Side-chain replacements in a nanobody designed against a cold shock domain

The target was a cold shock domain-containing protein from Gammaproteobacteria, possibly a single domain of the full protein: MQRGDEYQPSDNLGGGEKTGSISDMVYSKGYGFIYSPGFDDNIFFHASGVEDNLFNDLHEGMDVCFSVERGNRGLVATGVKKV

The starting nanobody had this sequence: QVQLQESGGGLVQAGGSLRLSCAVSGIIASDYTMYWYRQAPGKQRELVAIIFSKGTTKYADSAKGRFTISRDNTKNTVYLQMDNLKPEDTAVYYCNAQRFIANYWGQGTQVTVSS

Co-folded model of the target and the binder:
């Protein structure tokens, strides 16, 4: 098993489900960021990546689970939902 | 120019206390999520505590009940109060600030807990 952020790039790119906490929300623009163990940078997500269209129910500090994919500008969280 | 400068580390006996400071310049710390991380020799860097922009805090299991993250907005400074220290808390402690894509790190301060 790889250890740490740099040790598990394939796991960071879409392996199993990840967990984290919402670090930023920009409700007016429909995106936010997630802190997650194992990642050096907070992970971007768009409202369309939130399960059941519940983006507006998410807020800073909330625990979430999600998957990670590579987007055009870096890692993107998808399947985001409250835990 | 953004700077995060940690201080307050040192040698302390088990059971003792230390207060780490992270002096922030070039950004307003309360606009960021602020983190304390630590890294012991031969181990991966690990989260210790978070204070979110709105003031909510979270702690790693190893820190709960013993450590307190706080912020003084008038001094633009983030603190980690560490109580009941144990030898396994020995590490370099790092301050980190993140907001959106911005990500800034301090240089770290050494904490050594002797038995």
């Amino acid at each position: 098993m790889q250890r740490g952020d740099e040790y598990q790039p394939s796991d960071n790119l879409g392996g199993g489900e990840k967990t984290g906490s919402i670090s930023d929300m920009v409700y007016s623009k429909g995106y936010g960021f997630i802190y997650s163990p194992g990642f050096d940078d907070n992970i971007f997500f768009h409202a369309s990546g939130v399960e059941d269209n519940l983006f507006n129910d998410l807020h800073e500090g909330m625990d979430v689970c999600f998957s990670v994919e590579r987007g055009n500008r870096g890692l993107v969280a998808t399947g985001v939902k409250k835990v | 120019q953004v700077q995060l400068q940690e201080s307050g580390g040192g040698l302390v006996q088990a059971g003792g206390s230390l207060r780490l400071s992270c002096a922030v310049s070039g950004i307003i710390a309360s606009d960021y999520t602020m983190y304390w991380y630590r890294q012991a020799p031969g181990k991966q860097r690990e989260l210790v505590a978070i204070i979110f922009s709105k003031g909510t805090t979270k702690y790693a299991d190893s820190a709960k009940g013993r450590f307190t993250i706080s912020r003084d907005n008038t001094k633009n400074t983030v603190y980690l109060q560490m109580d009941n220290l144990k030898p396994e808390d020995t590490a370099v402690y790092y301050c980190n600030a993140q907001r959106f894509i911005a990500n800034y790190w301090g240089q770290g301060t050494q904490v050594t807990v002797s038995s």

The site combined strand residues of the target (S21 to D24, V26, F33, Y35, G61 and D63) with loop residues (P37, F39 to N42 and E60), so that aromatic rings lay among many acidic groups. The nanobody approached it with all three CDRs and part of its framework. Numbering is sequential along each chain and follows no antibody scheme, and both partners happened to have a tyrosine at position 35.

All structures and effects described here came from computation, not experiment. Each step was made on, and compared with, the best design so far, called the template.

The first step, Y35F/N103R, was predicted to destabilize the complex severely. In CDR1, the binder's Y35 had rested against target Y35 and hydrogen-bonded to target N42, while N103 in CDR3 had bonded to target D41 and the backbone of D40. The variant could not be docked reliably, and the effects of removing the hydroxyl and lengthening residue 103 could not be separated.

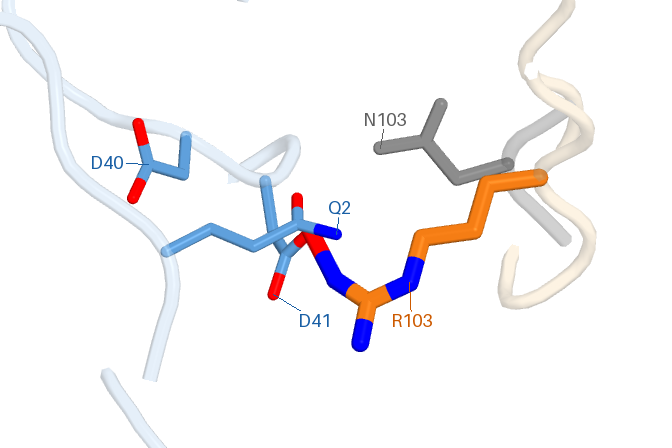
N103R near target Q2, D40 and D41, with the old side chain gray, the new one orange and target residues blue. These views use one predicted model apiece and draw its polar contacts as dashes; the discussion ignores those that don't recur across predictions.

K54T/N103Q was predicted to destabilize the complex. In CDR2, threonine still touched and hydrogen-bonded to target E60, although the lysine's charge was gone. Q103 merely grazed target D41, without the asparagine's hydrogen bonds. Binder Q98 also lost its bond to the target's D40 backbone, and binder F52 exchanged target E60 for I22. Either replacement could have contributed.

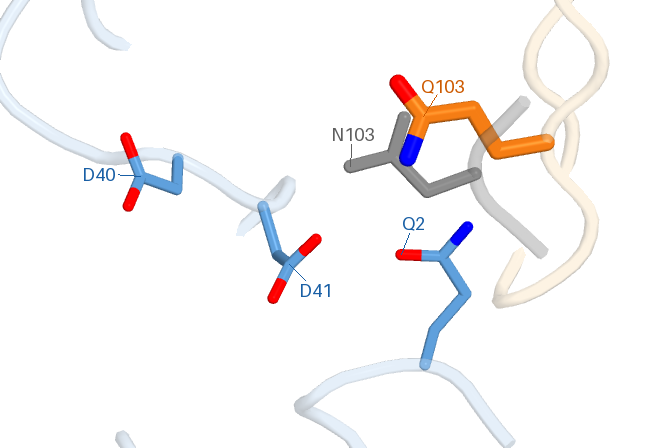
N103Q with target Q2, D40 and D41.

Destabilization was also predicted for S53D. The binder's serine had only brushed target E60, and aspartate placed a negative charge close to that glutamate. Repulsion between the carboxylates was the likely cause.

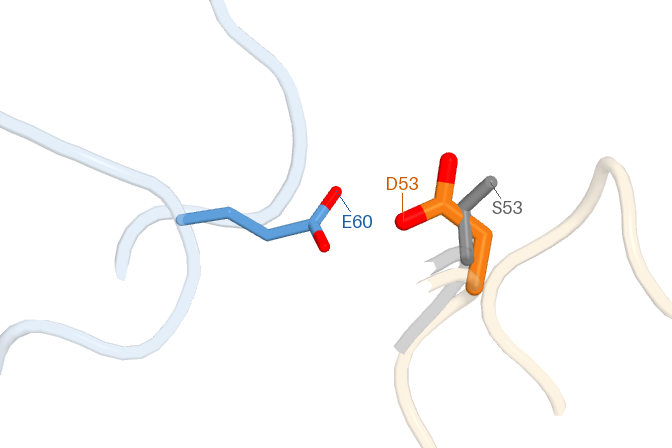
S53D beside target E60.

At the same position, S53Y was predicted to destabilize the complex. The tyrosine made only glancing contact with target S23, D24, M25 and E60, and the nanobody shifted. Binder R99 gained a salt bridge to target D24, but the K54 backbone lost its hydrogen bond to target E60. The ring apparently disturbed CDR2 without finding a surface to settle on.

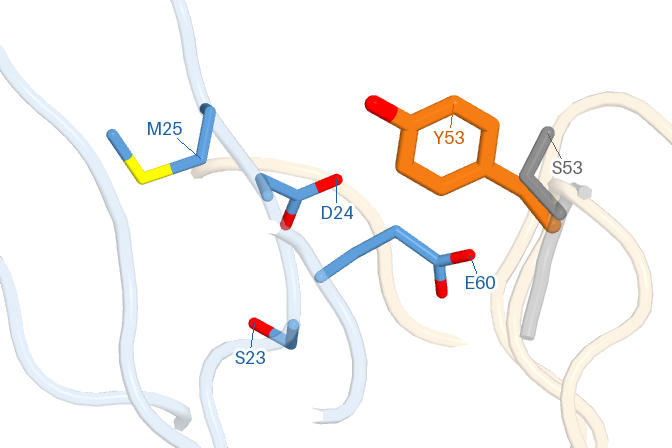
S53Y with target S23, D24, M25 and E60.

Y35D was predicted to destabilize the complex greatly, and no dependable binding mode emerged. Aspartate is short and charged, probably a poor substitute for a ring that had covered the nonpolar surface of target Y35.

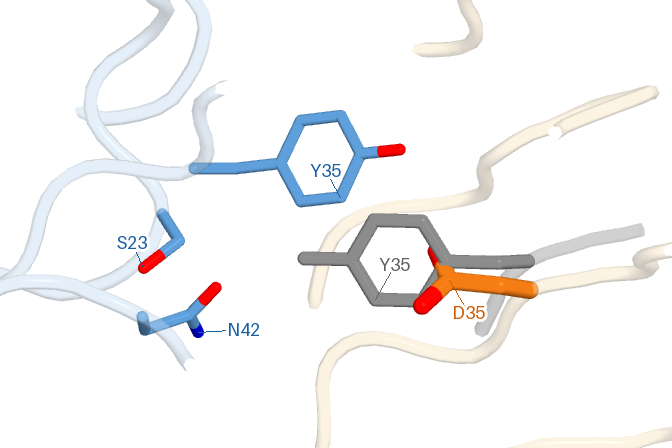
The binder's Y35D with target S23, Y35 and N42.

N103Q on its own was predicted to destabilize the complex, though the placement of the nanobody was uncertain. Glutamine carries the same amide as asparagine, one methylene farther out. Together with its slight contact in the earlier pair, this suggested that bonding to target D40 and D41 depended on the shorter reach.

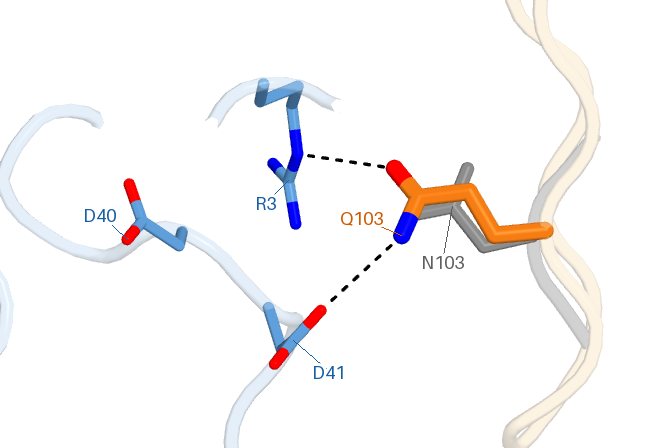
N103Q near target R3, D40 and D41.

Q98R, in CDR3, was predicted to stabilize the complex, and the variant became the template. Glutamine had lain against target N42 and hydrogen-bonded to it and to the D40 backbone, whereas arginine kept only a bond to N42. The contacts therefore did not explain the gain. A positive charge near target D40 and D41 may have helped, although no salt bridge appeared.

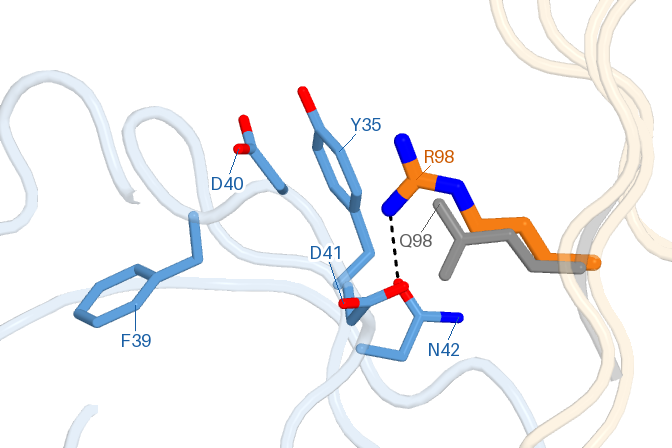
Q98R with target Y35, F39, D40, D41 and N42.

On this template, Y35F alone was predicted to destabilize the complex sharply. Phenylalanine still met target Y35 but had no hydroxyl to offer target N42. In CDR2, F52 and the K54 backbone also lost their respective contact and hydrogen bond with target E60. The hydroxyl may have helped to orient a ring of this size, with consequences across the interface.

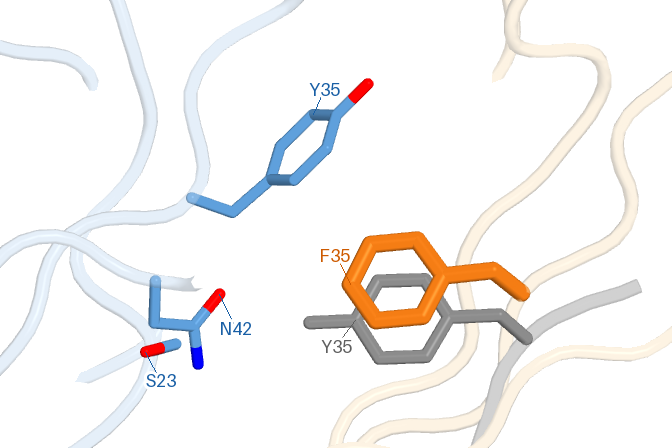
The binder's Y35F with target S23, Y35 and N42.

For F52H/R99N, a large destabilization was predicted. Binder F52 had spread over target S23, E60 and G61, while R99 had only skimmed target D24. The pair made the ring smaller and more polar and removed a positive charge facing an acidic surface. With no credible docking, neither change could be singled out.

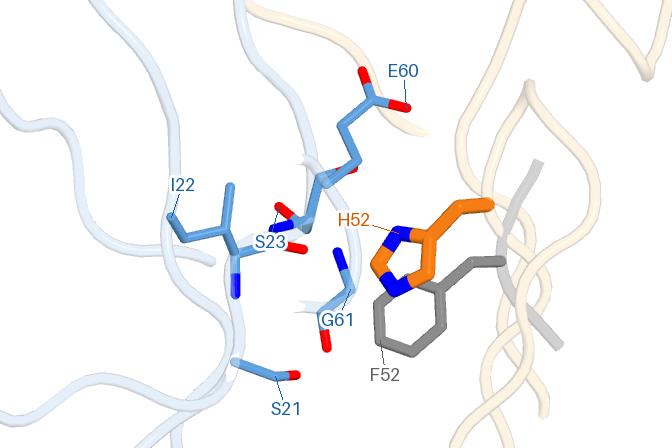
F52H with target S21, I22, S23, E60 and G61.

I50A, in CDR2, was predicted to destabilize the complex substantially and left the binding mode unresolved. The isoleucine had been one of the binder's hydrophobic side chains surrounding target Y35. Trimming it to a methyl group presumably opened a gap beside that ring.

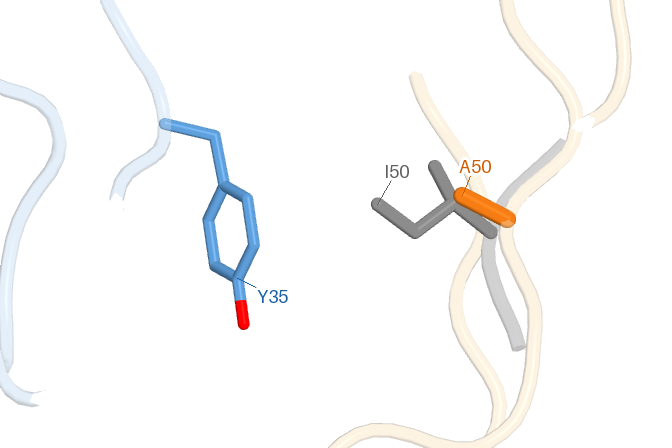
I50A next to target Y35.

D31L/Y35I was predicted to stabilize the complex and was carried forward with Q98R. Binder residue 31 had no persistent target contact before or after, though the replacement removed a negative charge. I35 still touched target Y35 but could not hydrogen-bond to target N42. The binder's F100 backbone now bonded to N42, while R98 gave up its own bond to N42, leaned against that residue and bonded to the target's D40 backbone. Binder K58 lost its packing against target G61.

A hydroxyl at binder position 35 was thus dispensable in this setting. The smaller isoleucine may have let CDR3 settle in a way that phenylalanine did not, but neither replacement was tried alone, so the gain belonged to the pair.

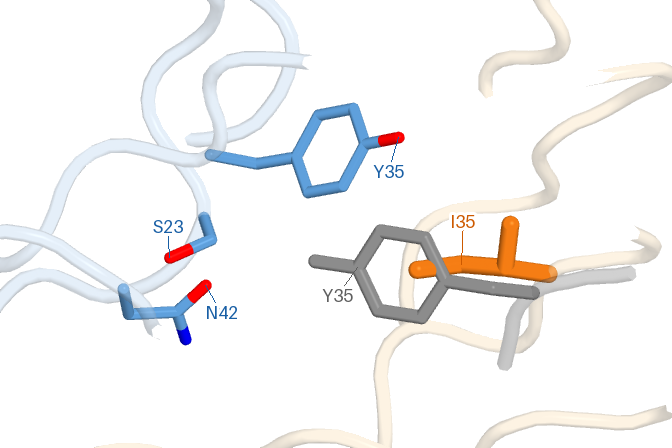
The binder's Y35I with target S23, Y35 and N42.

F100D was predicted to destabilize the complex strongly. The binder's phenylalanine had covered target D24, V26 and F33, with its backbone bonded to D24 and N42. Aspartate retained only the F33 contact and the backbone bond to D24, and a new hydrogen bond from binder T33 to target S23 did not compensate. A carboxylate was probably ill suited to a hydrophobic patch bordered by an aspartate.

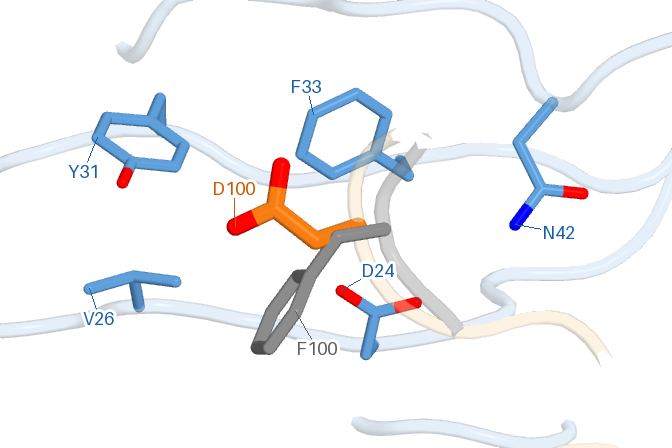
F100D with target D24, V26, Y31, F33 and N42.

With F100I the complex was again predicted to be destabilized, though less than with aspartate. Isoleucine preserved the contacts with target D24 and F33 and the backbone bond to D24, but lost V26 and the bond to N42. Hydrophobicity alone seemed insufficient, and the breadth of the ring probably mattered.

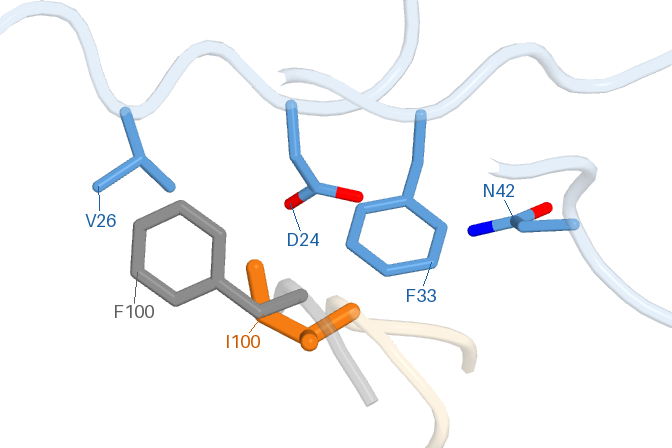
F100I with target D24, V26, F33 and N42.

S53G left the predicted stability essentially unchanged, and the template kept its serine. The glycine backbone hydrogen-bonded to target E60, and binder K58 regained its packing against target G61. Considered alongside aspartate and tyrosine, this suggested that position 53 mainly needed to be small and uncharged.

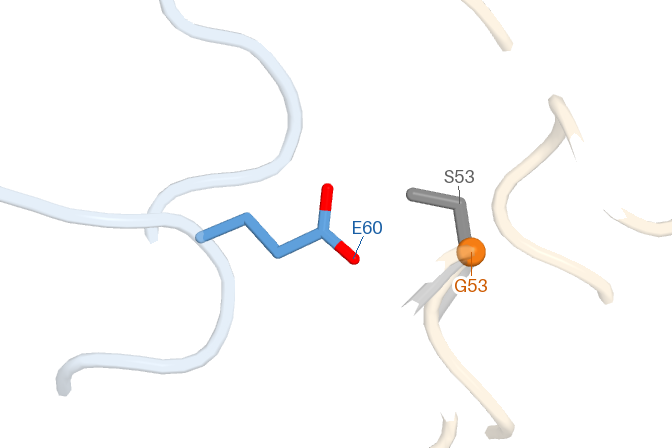
S53G beside target E60.

S53H/R98V was predicted to destabilize the complex heavily, with no trustworthy arrangement of the partners. Histidine added bulk near target E60. Valine lacked the charge and reach of binder R98, which in this template lay against target Y35 and N42 and bonded to the D40 backbone. Both changes were plausible causes.

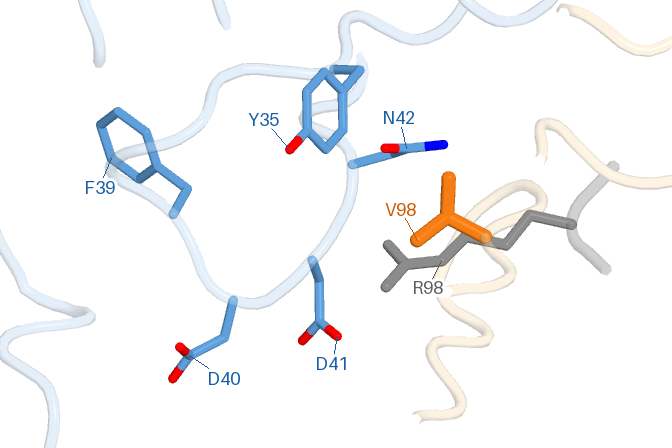
R98V with target Y35, F39, D40, D41 and N42.

Reversing a charge in CDR3 with R99E was predicted to destabilize the complex profoundly. Arginine had only lightly touched target D24 and N42, and glutamate was similarly marginal against D41 and N42, but the nanobody moved. Binder F100 lost its hold on target D24 and V26. New interactions from binder T33, K54 and T56 to target N42, D24 and E60, respectively, did not make up for this. Repulsion from the acidic surface probably drove the shift, suggesting that charge can matter even with little direct contact.

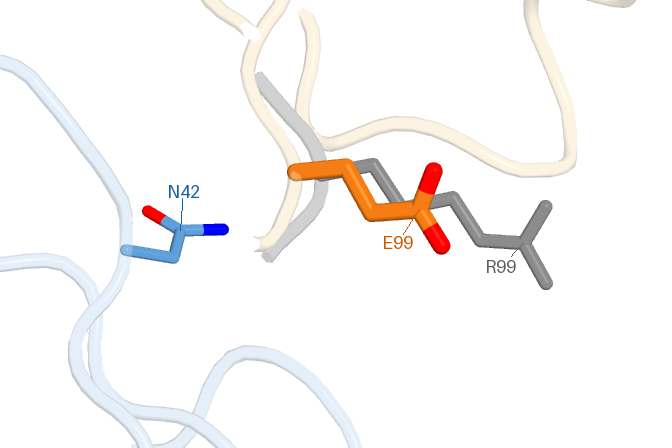
R99E near target N42, with the old binder superimposed on the new pose.

I50L was predicted to stabilize the complex and was retained. Leucine, like isoleucine, lay against target Y35, so the contacts offered no clear explanation. Moving the branch one carbon outward may have improved the fit to the ring while preserving the volume that alanine lacked.

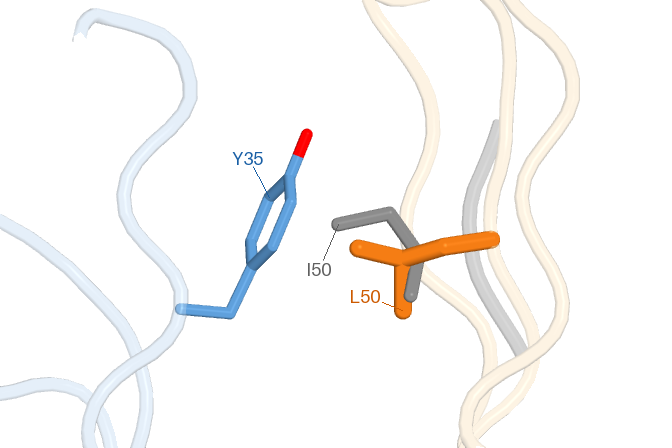
I50L next to target Y35.

The best design overall carried D31L/Y35I/I50L/Q98R and was predicted to form a much more stable complex than the starting nanobody: QVQLQESGGGLVQAGGSLRLSCAVSGIIASLYTMIWYRQAPGKQRELVALIFSKGTTKYADSAKGRFTISRDNTKNTVYLQMDNLKPEDTAVYYCNARRFIANYWGQGTQVTVSS

Its interface was modelled with confidence. Binder I35, Y37, L47, L50 and R98 enclosed target Y35, with the framework residue Y37 also hydrogen-bonding to it. The backbones of binder S53 and K54 bonded to target E60.

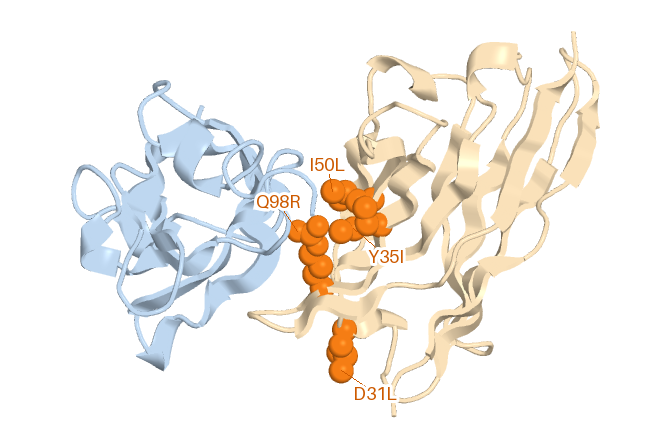
The final complex, with the target pale blue, the binder pale orange and side chains that differ from the start as orange spheres.

Taken together, the predictions favored a snug hydrophobic cradle for target Y35, with leucine at binder position 50 and isoleucine at 35, the latter tested only alongside L31. They favored phenylalanine at 100 to span target V26 and F33, arginine at 98 and 99 facing the acidic surface, and the short amide of N103 for target D40 and D41. In CDR2, the best model kept F52 over target S21, S23, E60 and G61, a small residue at 53, K54 against target E60 and K58 in a salt bridge with target D63, although F52 and K54 were never replaced singly and K58 was not varied.

The predictions argued against acidic residues at binder positions 35, 53, 99 and 100, phenylalanine at 35, bulk at 53, a longer side chain at 103 and smaller ones at 50 or 100.